Editing an antibody Fv against a DUF4789 domain-containing protein

The surface this antibody Fv covers is a patch of strands and loops, largely nonpolar but with some charged side chains, on a DUF4789 domain-containing protein from Ditrysia. The structures and the direction of every binding change are computed predictions, unconfirmed by measurement.

Target: MANKQNRQPVYIPSICPENELLYPGDQADDWICDCRPGHLYHPTTDKCWPAYREGPCGSGQYIVLPDNSSVPVCVRNPCLVEGFVVWNGKCEVLGNSCGEKFPISLLSIDAVTLKVACVRLDEVESRFSLNVQSTCLAGSKRNIKSKC

Starting Fv: VH: EVQLVESGPALVKPTQTLTLTCSFSGFSLSDSDFVVSWIRQPPGKALEWLALIDEVYEVLYITYSSSLKTRLTISKDTSKSQVVLTMTNMDPVDTATYYCARENPKLGGSGRAFALWGRGTLVTVSS VL: QPVLTQPPSASGTPGQRVTISCSGSSSNIRRTSVSWYQQVPGTAPKLLIYGNSNRPSGVPDRFSGSKSATSASLAISGLQSEDEADYYCAALIILHDPYWVFGGGTKLTVL

Backbone model:
Amino acid sequence: MANKQNRQPVYIPSICPENELLYPGDQADDWICDCRPGHLYHPTTDKCWPAYREGPCGSGQYIVLPDNSSVPVCVRNPCLVEGFVVWNGKCEVLGNSCGEKFPISLLSIDAVTLKVACVRLDEVESRFSLNVQSTCLAGSKRNIKSKC
Amino acid sequence: EVQLVESGPALVKPTQTLTLTCSFSGFSLSDSDFVVSWIRQPPGKALEWLALIDEVYEVLYITYSSSLKTRLTISKDTSKSQVVLTMTNMDPVDTATYYCARENPKLGGSGRAFALWGRGTLVTVSS
Amino acid sequence: QPVLTQPPSASGTPGQRVTISCSGSSSNIRRTSVSWYQQVPGTAPKLLIYGNSNRPSGVPDRFSGSKSATSASLAISGLQSEDEADYYCAALIILHDPYWVFGGGTKLTVL
Repeated sequence: MANKQNRQPVYIPSICPENELLYPGDQADDWICDCRPGHLYHPTTDKCWPAYREGPCGSGQYIVLPDNSSVPVCVRNPCLVEGFVVWNGKCEVLGNSCGEKFPISLLSIDAVTLKVACVRLDEVESRFSLNVQSTCLAGSKRNIKSKC
Repeated sequence: EVQLVESGPALVKPTQTLTLTCSFSGFSLSDSDFVVSWIRQPPGKALEWLALIDEVYEVLYITYSSSLKTRLTISKDTSKSQVVLTMTNMDPVDTATYYCARENPKLGGSGRAFALWGRGTLVTVSS
Repeated sequence: QPVLTQPPSASGTPGQRVTISCSGSSSNIRRTSVSWYQQVPGTAPKLLIYGNSNRPSGVPDRFSGSKSATSASLAISGLQSEDEADYYCAALIILHDPYWVFGGGTKLTVL
């Protein structure tokens, strides 16, 4: 029987495709590739794409996870420019500083909600923890393929 | 079938606030395609874009004509299927036919246009 | 503010081809698409062309659009008397915040 709690995630370099990490599976020696935190599995392309980026979508669109859905969709970006998102009623660039000057926070994607948020830099790094995928998060490859 | 109907006063006195309503009928809008603008046309003159309200995936985005932004407010009332434009401090030069228009639902970065227009409502600003 | 410039008037006889231009600067038109609208006096505008050259359903194929880096053109072939109207180009300008600009309009007379 697999014991995911006793195995550590595989560190970089990963043997997984782009935008995926190697997570413990359900079996003792089982490892699975799934999307990085803040990324969504897109079944049509069989790839993981960062949320709120054009990715597999057409120009002026970005990929998001709708509420009450495990499958991402392409929707129109109100800002129309790749890498821009609406923040506080304005179009802002993902990765820009936001909030207080110290500690620095960046405009990024919340790893749990998969929504745009102002995230502290030290939490951004910790939010890429592999533990998020162990919860069968909506938008993950495991969830969409019904392998949870 | 989606239809747009503008409503509001035909006559407004200078300095008063104009409130216009754009009512939607025949369809509940998908959140991914809800972009409405107000556009006006003074008698015998060109079309002038005023404001838009855009809602996509629970994100609400509003922008205004830079020359008029201090006088304009656009909002929506989802329960009534309406978009409302408010314009403060009206002046005789603001006499125009006011239109609401919706962008085409199949939007890409290169394909946006005003696919559906209301009939317009004439607003005269006179003492 | 960006400006889209159209000739104030154009004319033609039935059966002819007429072209209406819409010129902008490289900063306001190059990176965006142009749409065209027909307005019969006393009525609301009607979409003719979107995405520079696409016709919506119900618009005759004698209406066509094209675009270069700094200008767009609406062409009307096989001109008919009912084509007498005002024609507007528009573009969605994308800088920090998207906003719309209309051209000044062209009055087309069918002789």

Numbering is sequential along each chain. Initially, in CDR-H2, heavy-chain Asp54 forms a salt bridge with target Arg76, while heavy-chain Val56, Tyr57, Val59 and Tyr61 together cover target Pro66, Val75, Arg76, Pro78, Val86 and Cys91. In CDR-L3, light-chain Leu92 and Ile94 rest on target Leu80. Like charges meet where heavy-chain Glu58 approaches target Asp67 and heavy-chain Arg112 approaches target Arg76. Each step is made on, and compared with, the template, meaning the best design so far.

The first step, heavy-chain Leu107→Asp, should come out level with the template if tested. Neither side chain makes a lasting target contact from this CDR-H3 position, which probably explains why the new charge matters little. Leucine stays.

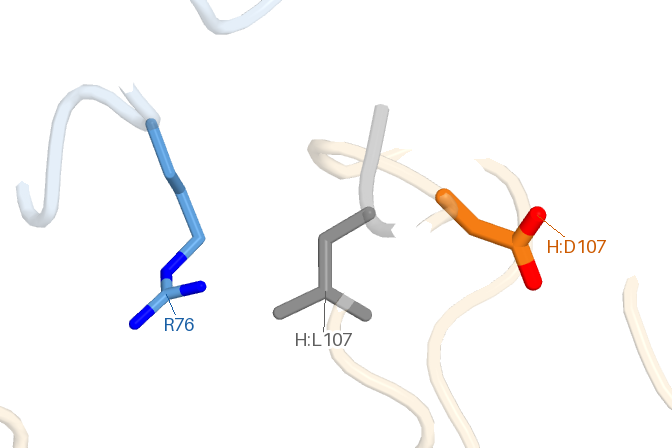
Heavy-chain Leu107→Asp, with the old side chain gray, the new one orange and target Arg76 blue. The close-ups each come from a single predicted structure, whose polar contacts are dashed; some don't hold up in repeat predictions, and the text doesn't count them.

Introduced together, heavy-chain Val56→Glu and Tyr57→Trp are predicted to impair binding. The valine lies against target Val75, Arg76 and Pro78, and the tyrosine against target Pro66 and Val75. The variant cannot be placed reliably, so charge on a nonpolar patch and the bulkier ring both remain suspects. Neither edit is kept.

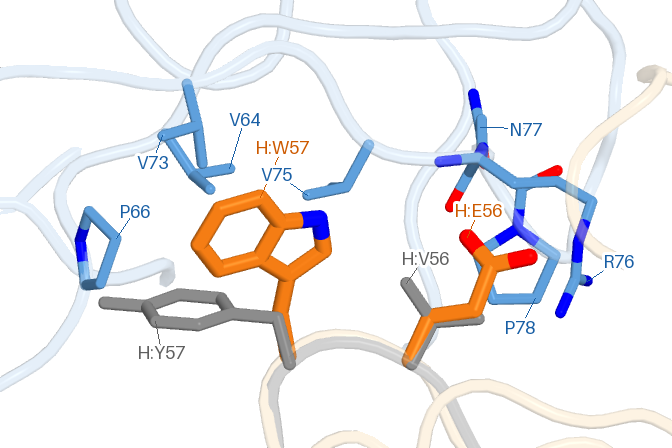
Heavy-chain Val56→Glu and Tyr57→Trp laid onto the template's pose, near target Pro66, Val75, Arg76 and Pro78.

Heavy-chain Arg112→Lys classifies, by prediction, as affinity-reducing. Lysine preserves the positive charge that CDR-H3 holds near target Arg76, yet the binding geometry becomes uncertain. The contacts do not explain the preference for arginine, which stays.

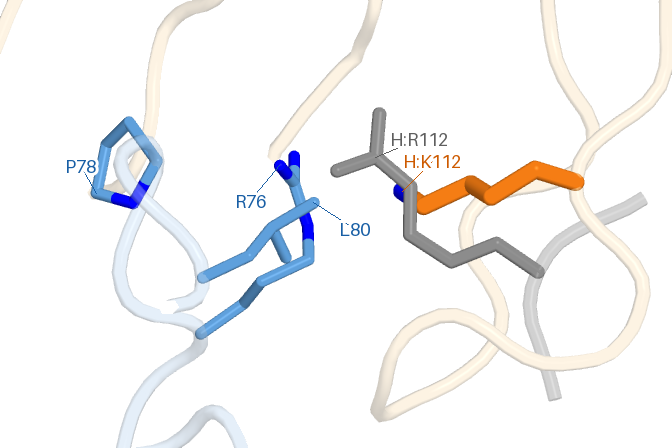
Heavy-chain Arg112→Lys with target Arg76, Pro78 and Leu80.

Light-chain Pro98→Val is expected to make a far tighter binder. In CDR-L3, proline only grazes target Pro78, Cys79, Leu80 and Cys91, whereas valine settles against Cys79 and Leu80. Its branched hydrocarbon side chain probably extends the nonpolar cluster formed by light-chain Leu92 and Ile94. This variant becomes the template.

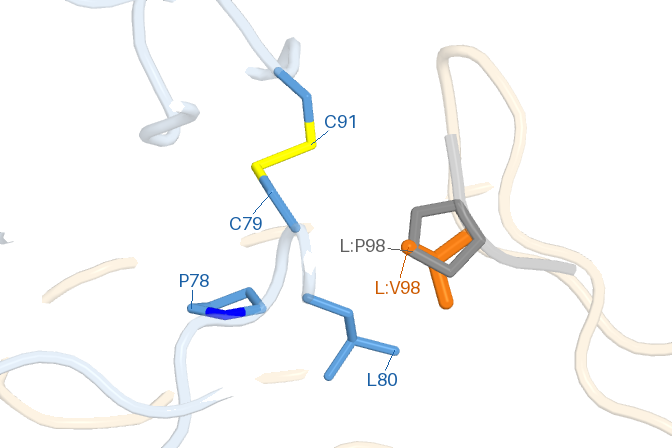
Light-chain Pro98→Val with target Pro78, Cys79, Leu80 and Cys91.

If light-chain Arg31→Lys is tested, it should roughly match the template. This CDR-L1 edit conserves charge, and neither residue consistently reaches the target. It is not carried forward.

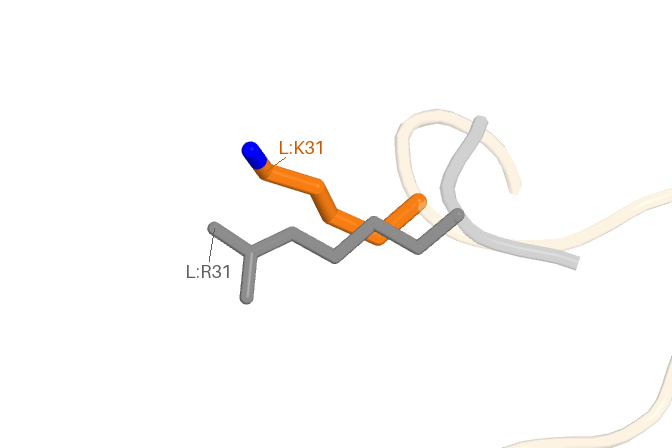
Light-chain Arg31→Lys, with no target residue close enough to draw.

Introducing light-chain Ile94→Val has essentially no effect on predicted binding. Valine leans on target Leu80 as isoleucine does, suggesting that the extra methyl group is dispensable. The template keeps isoleucine.

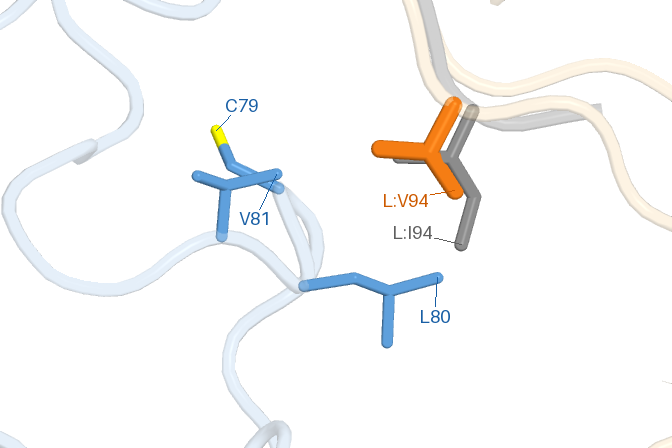
Light-chain Ile94→Val with target Cys79, Leu80 and Val81.

The next step pairs heavy-chain Tyr57→Arg with Tyr61→Phe and is computed to be strongly affinity-reducing. In the template, Tyr57 covers target Val64, Pro66 and Val75, and Tyr61 covers target Pro78, Val86 and Cys91. No dependable arrangement emerges for the variant. Arginine may suit the nonpolar surface poorly, or the hydroxyl at position 61 may matter, but the effects cannot be separated. Both edits are dropped.

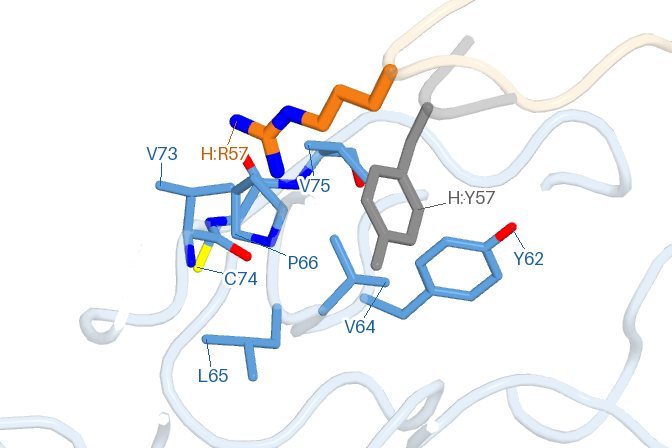
Heavy-chain Tyr57→Arg laid onto the template's pose, near target Val64, Pro66 and Val75.

Heavy-chain Asp54→Trp is predicted to make a far looser binder. Aspartate pairs with target Arg76, whereas the tryptophan variant has no trustworthy position on the target. Losing the salt bridge and forcing in a large ring are both plausible causes. Aspartate stays.

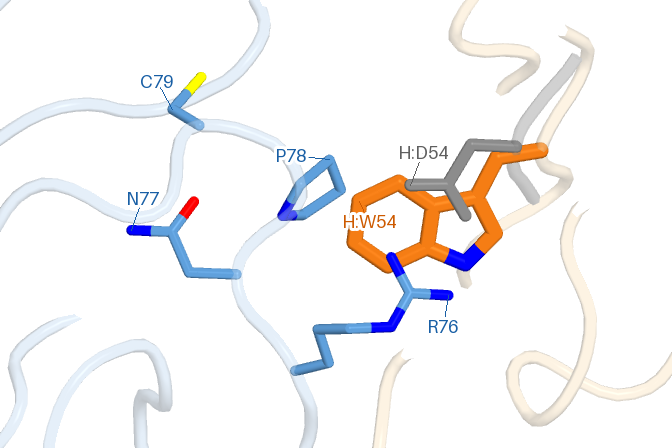
Heavy-chain Asp54→Trp laid onto the template's pose, near target Arg76, Asn77, Pro78 and Cys79.

Put to the test, heavy-chain Ser110→Leu should finish about even with the template. Serine has no regular target partner here in CDR-H3, and the larger leucine finds none either. The template is unchanged.

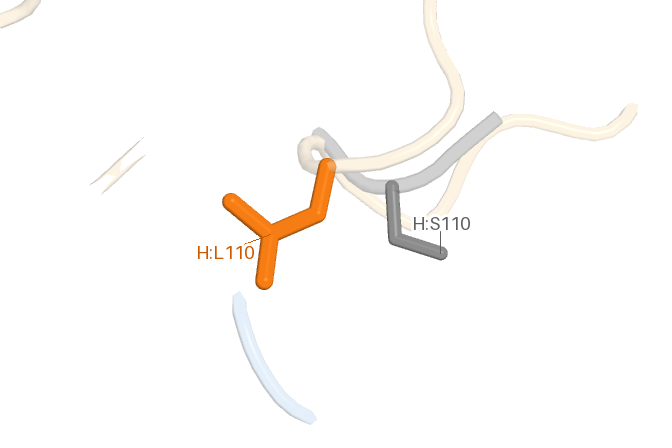
Heavy-chain Ser110→Leu, with no target residue near enough to show.

When introduced, light-chain Val98→Thr weakens modelled binding. Valine's packing against target Cys79 and Leu80 gives way to a glancing contact with target Pro78. Threonine has nearly the same shape, with a hydroxyl replacing a methyl, so nonpolar character appears to count here beyond branching alone. Valine is retained.

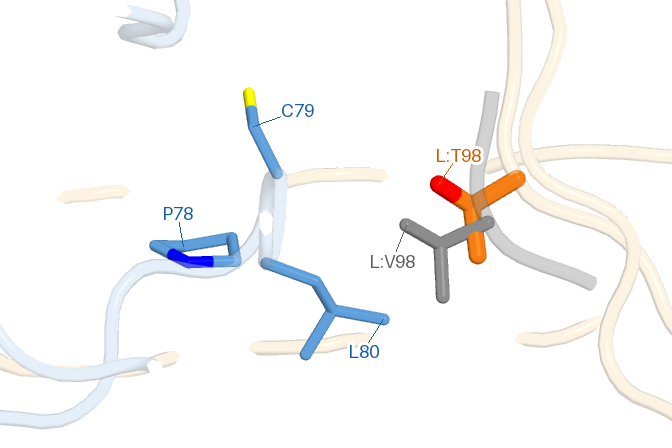
Light-chain Val98→Thr with target Pro78, Cys79 and Leu80.

Heavy-chain Arg112→Phe with light-chain Asp97→Leu is predicted to be strongly affinity-reducing. Beforehand, the arginine sits near target Arg76 and the CDR-L3 aspartate brushes target Cys91; afterwards, the complex cannot be modelled with confidence. Removing a like charge sounds helpful, but brings no net benefit in this pair. Either edit could be responsible, and neither is kept.

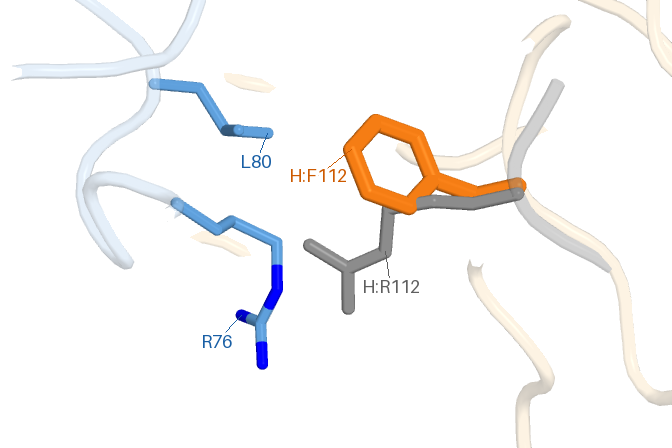
Heavy-chain Arg112→Phe laid onto the template's pose, near target Arg76 and Leu80.

Heavy-chain Gly109→Ile is expected to leave the binder neither tighter nor looser. Glycine has no stable target contact, while isoleucine reaches from CDR-H3 onto target Leu80. That may add little because the light chain already covers this leucine. The edit is set aside.

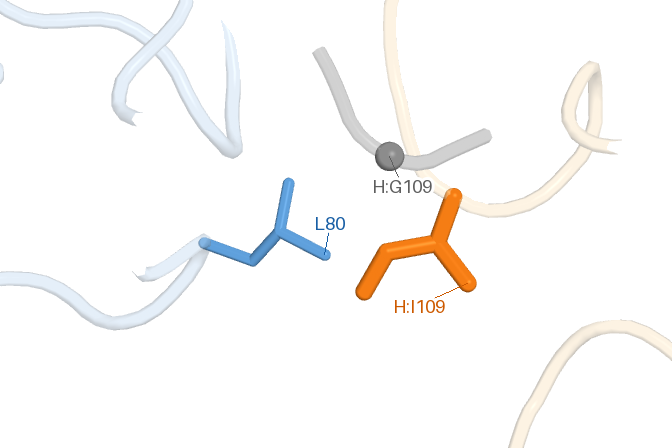
Heavy-chain Gly109→Ile with target Leu80.

If tested, heavy-chain Tyr57→Leu should come out ahead of the template. Leucine gives up target Val64 but holds Pro66 and Val75. Elsewhere, heavy-chain Asp54 gains packing against target Pro78, and heavy-chain Glu58 loses a salt bridge it makes with target Lys115 in the template. A smaller nonpolar side chain may let CDR-H2 seat more comfortably. This variant becomes the template.

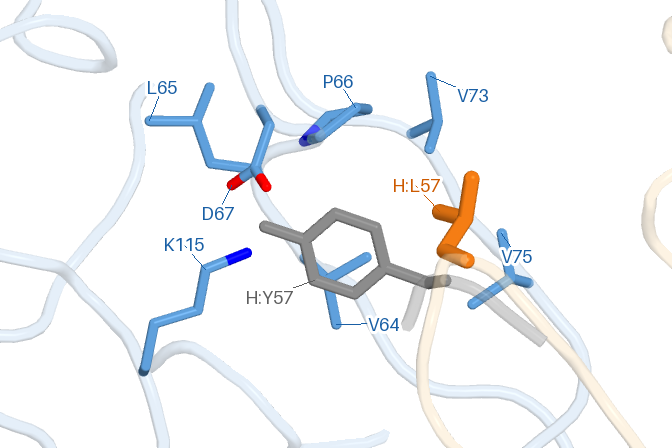
Heavy-chain Tyr57→Leu with target Val64, Pro66, Val75 and Lys115.

Introduced together, heavy-chain Glu55→Gln and Gly109→Thr improve predicted binding. Position 55, in CDR-H2, only skims target Arg76 either way. Glycine 109 lightly touches target Leu80 in this template, and threonine extends that touch to target Ser59 and Gly60. Heavy-chain Glu58 now lies against target Lys115 and recovers its salt bridge, while heavy-chain Asp33 loses one with target Arg76. The gain may be indirect, and neither edit can take the credit alone. Both enter the template.

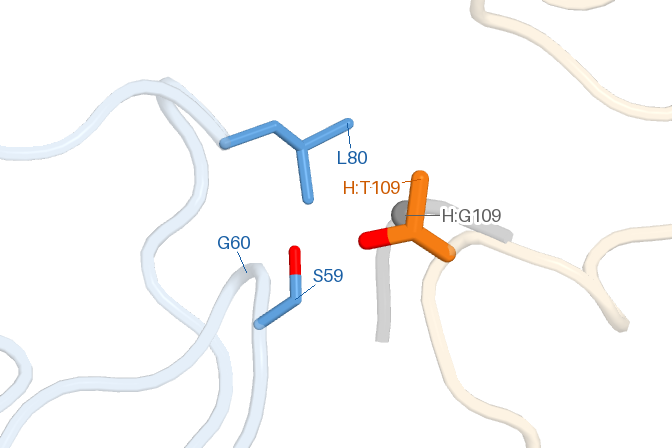
Heavy-chain Gly109→Thr with target Ser59, Gly60 and Leu80.

Heavy-chain Val56→Asp is computed to be strongly affinity-reducing. Valine rests on target Val75 and Arg76; aspartate keeps Val75 and hydrogen-bonds to the Arg76 backbone. That arginine also gains a salt bridge from heavy-chain Asp33 and a backbone hydrogen bond from heavy-chain Phe34. However, heavy-chain Val59 shifts from target Val86 to Pro78, and heavy-chain Asp54 and Glu58 lose their packing against target Pro78 and Lys115, respectively. The new polar bonds probably cannot repay the disturbed packing and the cost of stripping water from a carboxylate. Valine stays.

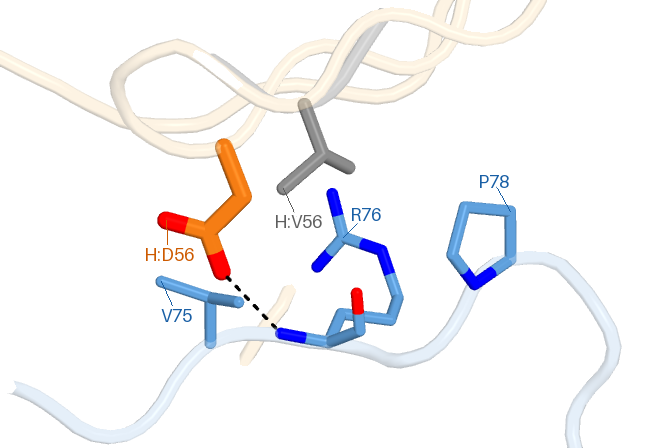
Heavy-chain Val56→Asp with target Val75, Arg76 and Pro78.

The best design overall carries light-chain Pro98→Val and heavy-chain Glu55→Gln, Tyr57→Leu and Gly109→Thr. It is predicted to bind far better than the starting Fv, with a confidently modelled interface.

Final Fv: VH: EVQLVESGPALVKPTQTLTLTCSFSGFSLSDSDFVVSWIRQPPGKALEWLALIDQVLEVLYITYSSSLKTRLTISKDTSKSQVVLTMTNMDPVDTATYYCARENPKLGTSGRAFALWGRGTLVTVSS VL: QPVLTQPPSASGTPGQRVTISCSGSSSNIRRTSVSWYQQVPGTAPKLLIYGNSNRPSGVPDRFSGSKSATSASLAISGLQSEDEADYYCAALIILHDVYWVFGGGTKLTVL

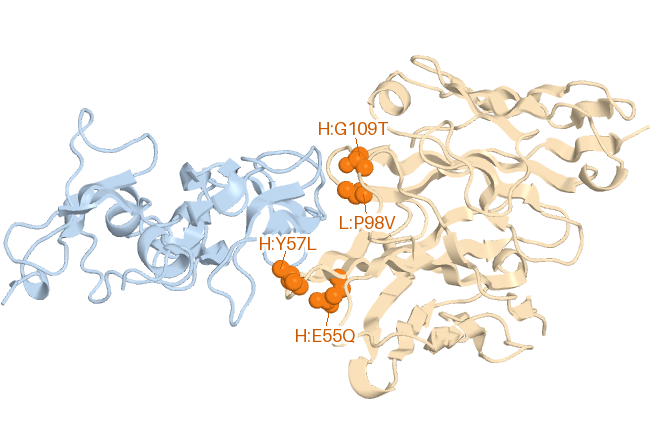
The final complex, with the target pale blue, the binder pale orange and the side chains that differ from the start as orange spheres.

Against this target, the predictions favor nonpolar packing supported by well-placed salt bridges. Light-chain Leu92, Ile94 and Val98 gather around target Leu80, with valine tolerated at 94 and preferred to proline or threonine at 98. Heavy-chain Val56 and Leu57 supply aliphatic side chains for target Val75 and Pro66, while heavy-chain Val59 and aromatic Tyr61 together cover target Pro78, Val86 and Cys91. The acidic heavy-chain Asp54 and Glu58 pair with target Arg76 and Lys115.

The predictions also favor keeping heavy-chain Arg112 despite its like-charged neighbor, and show little return from editing positions that never reach the target. They argue against a bulky ring at heavy-chain 54, an acid at heavy-chain 56 and a polar group at light-chain 98. Tryptophan or arginine at heavy-chain 57 also looks unpromising, though that evidence comes only from paired edits.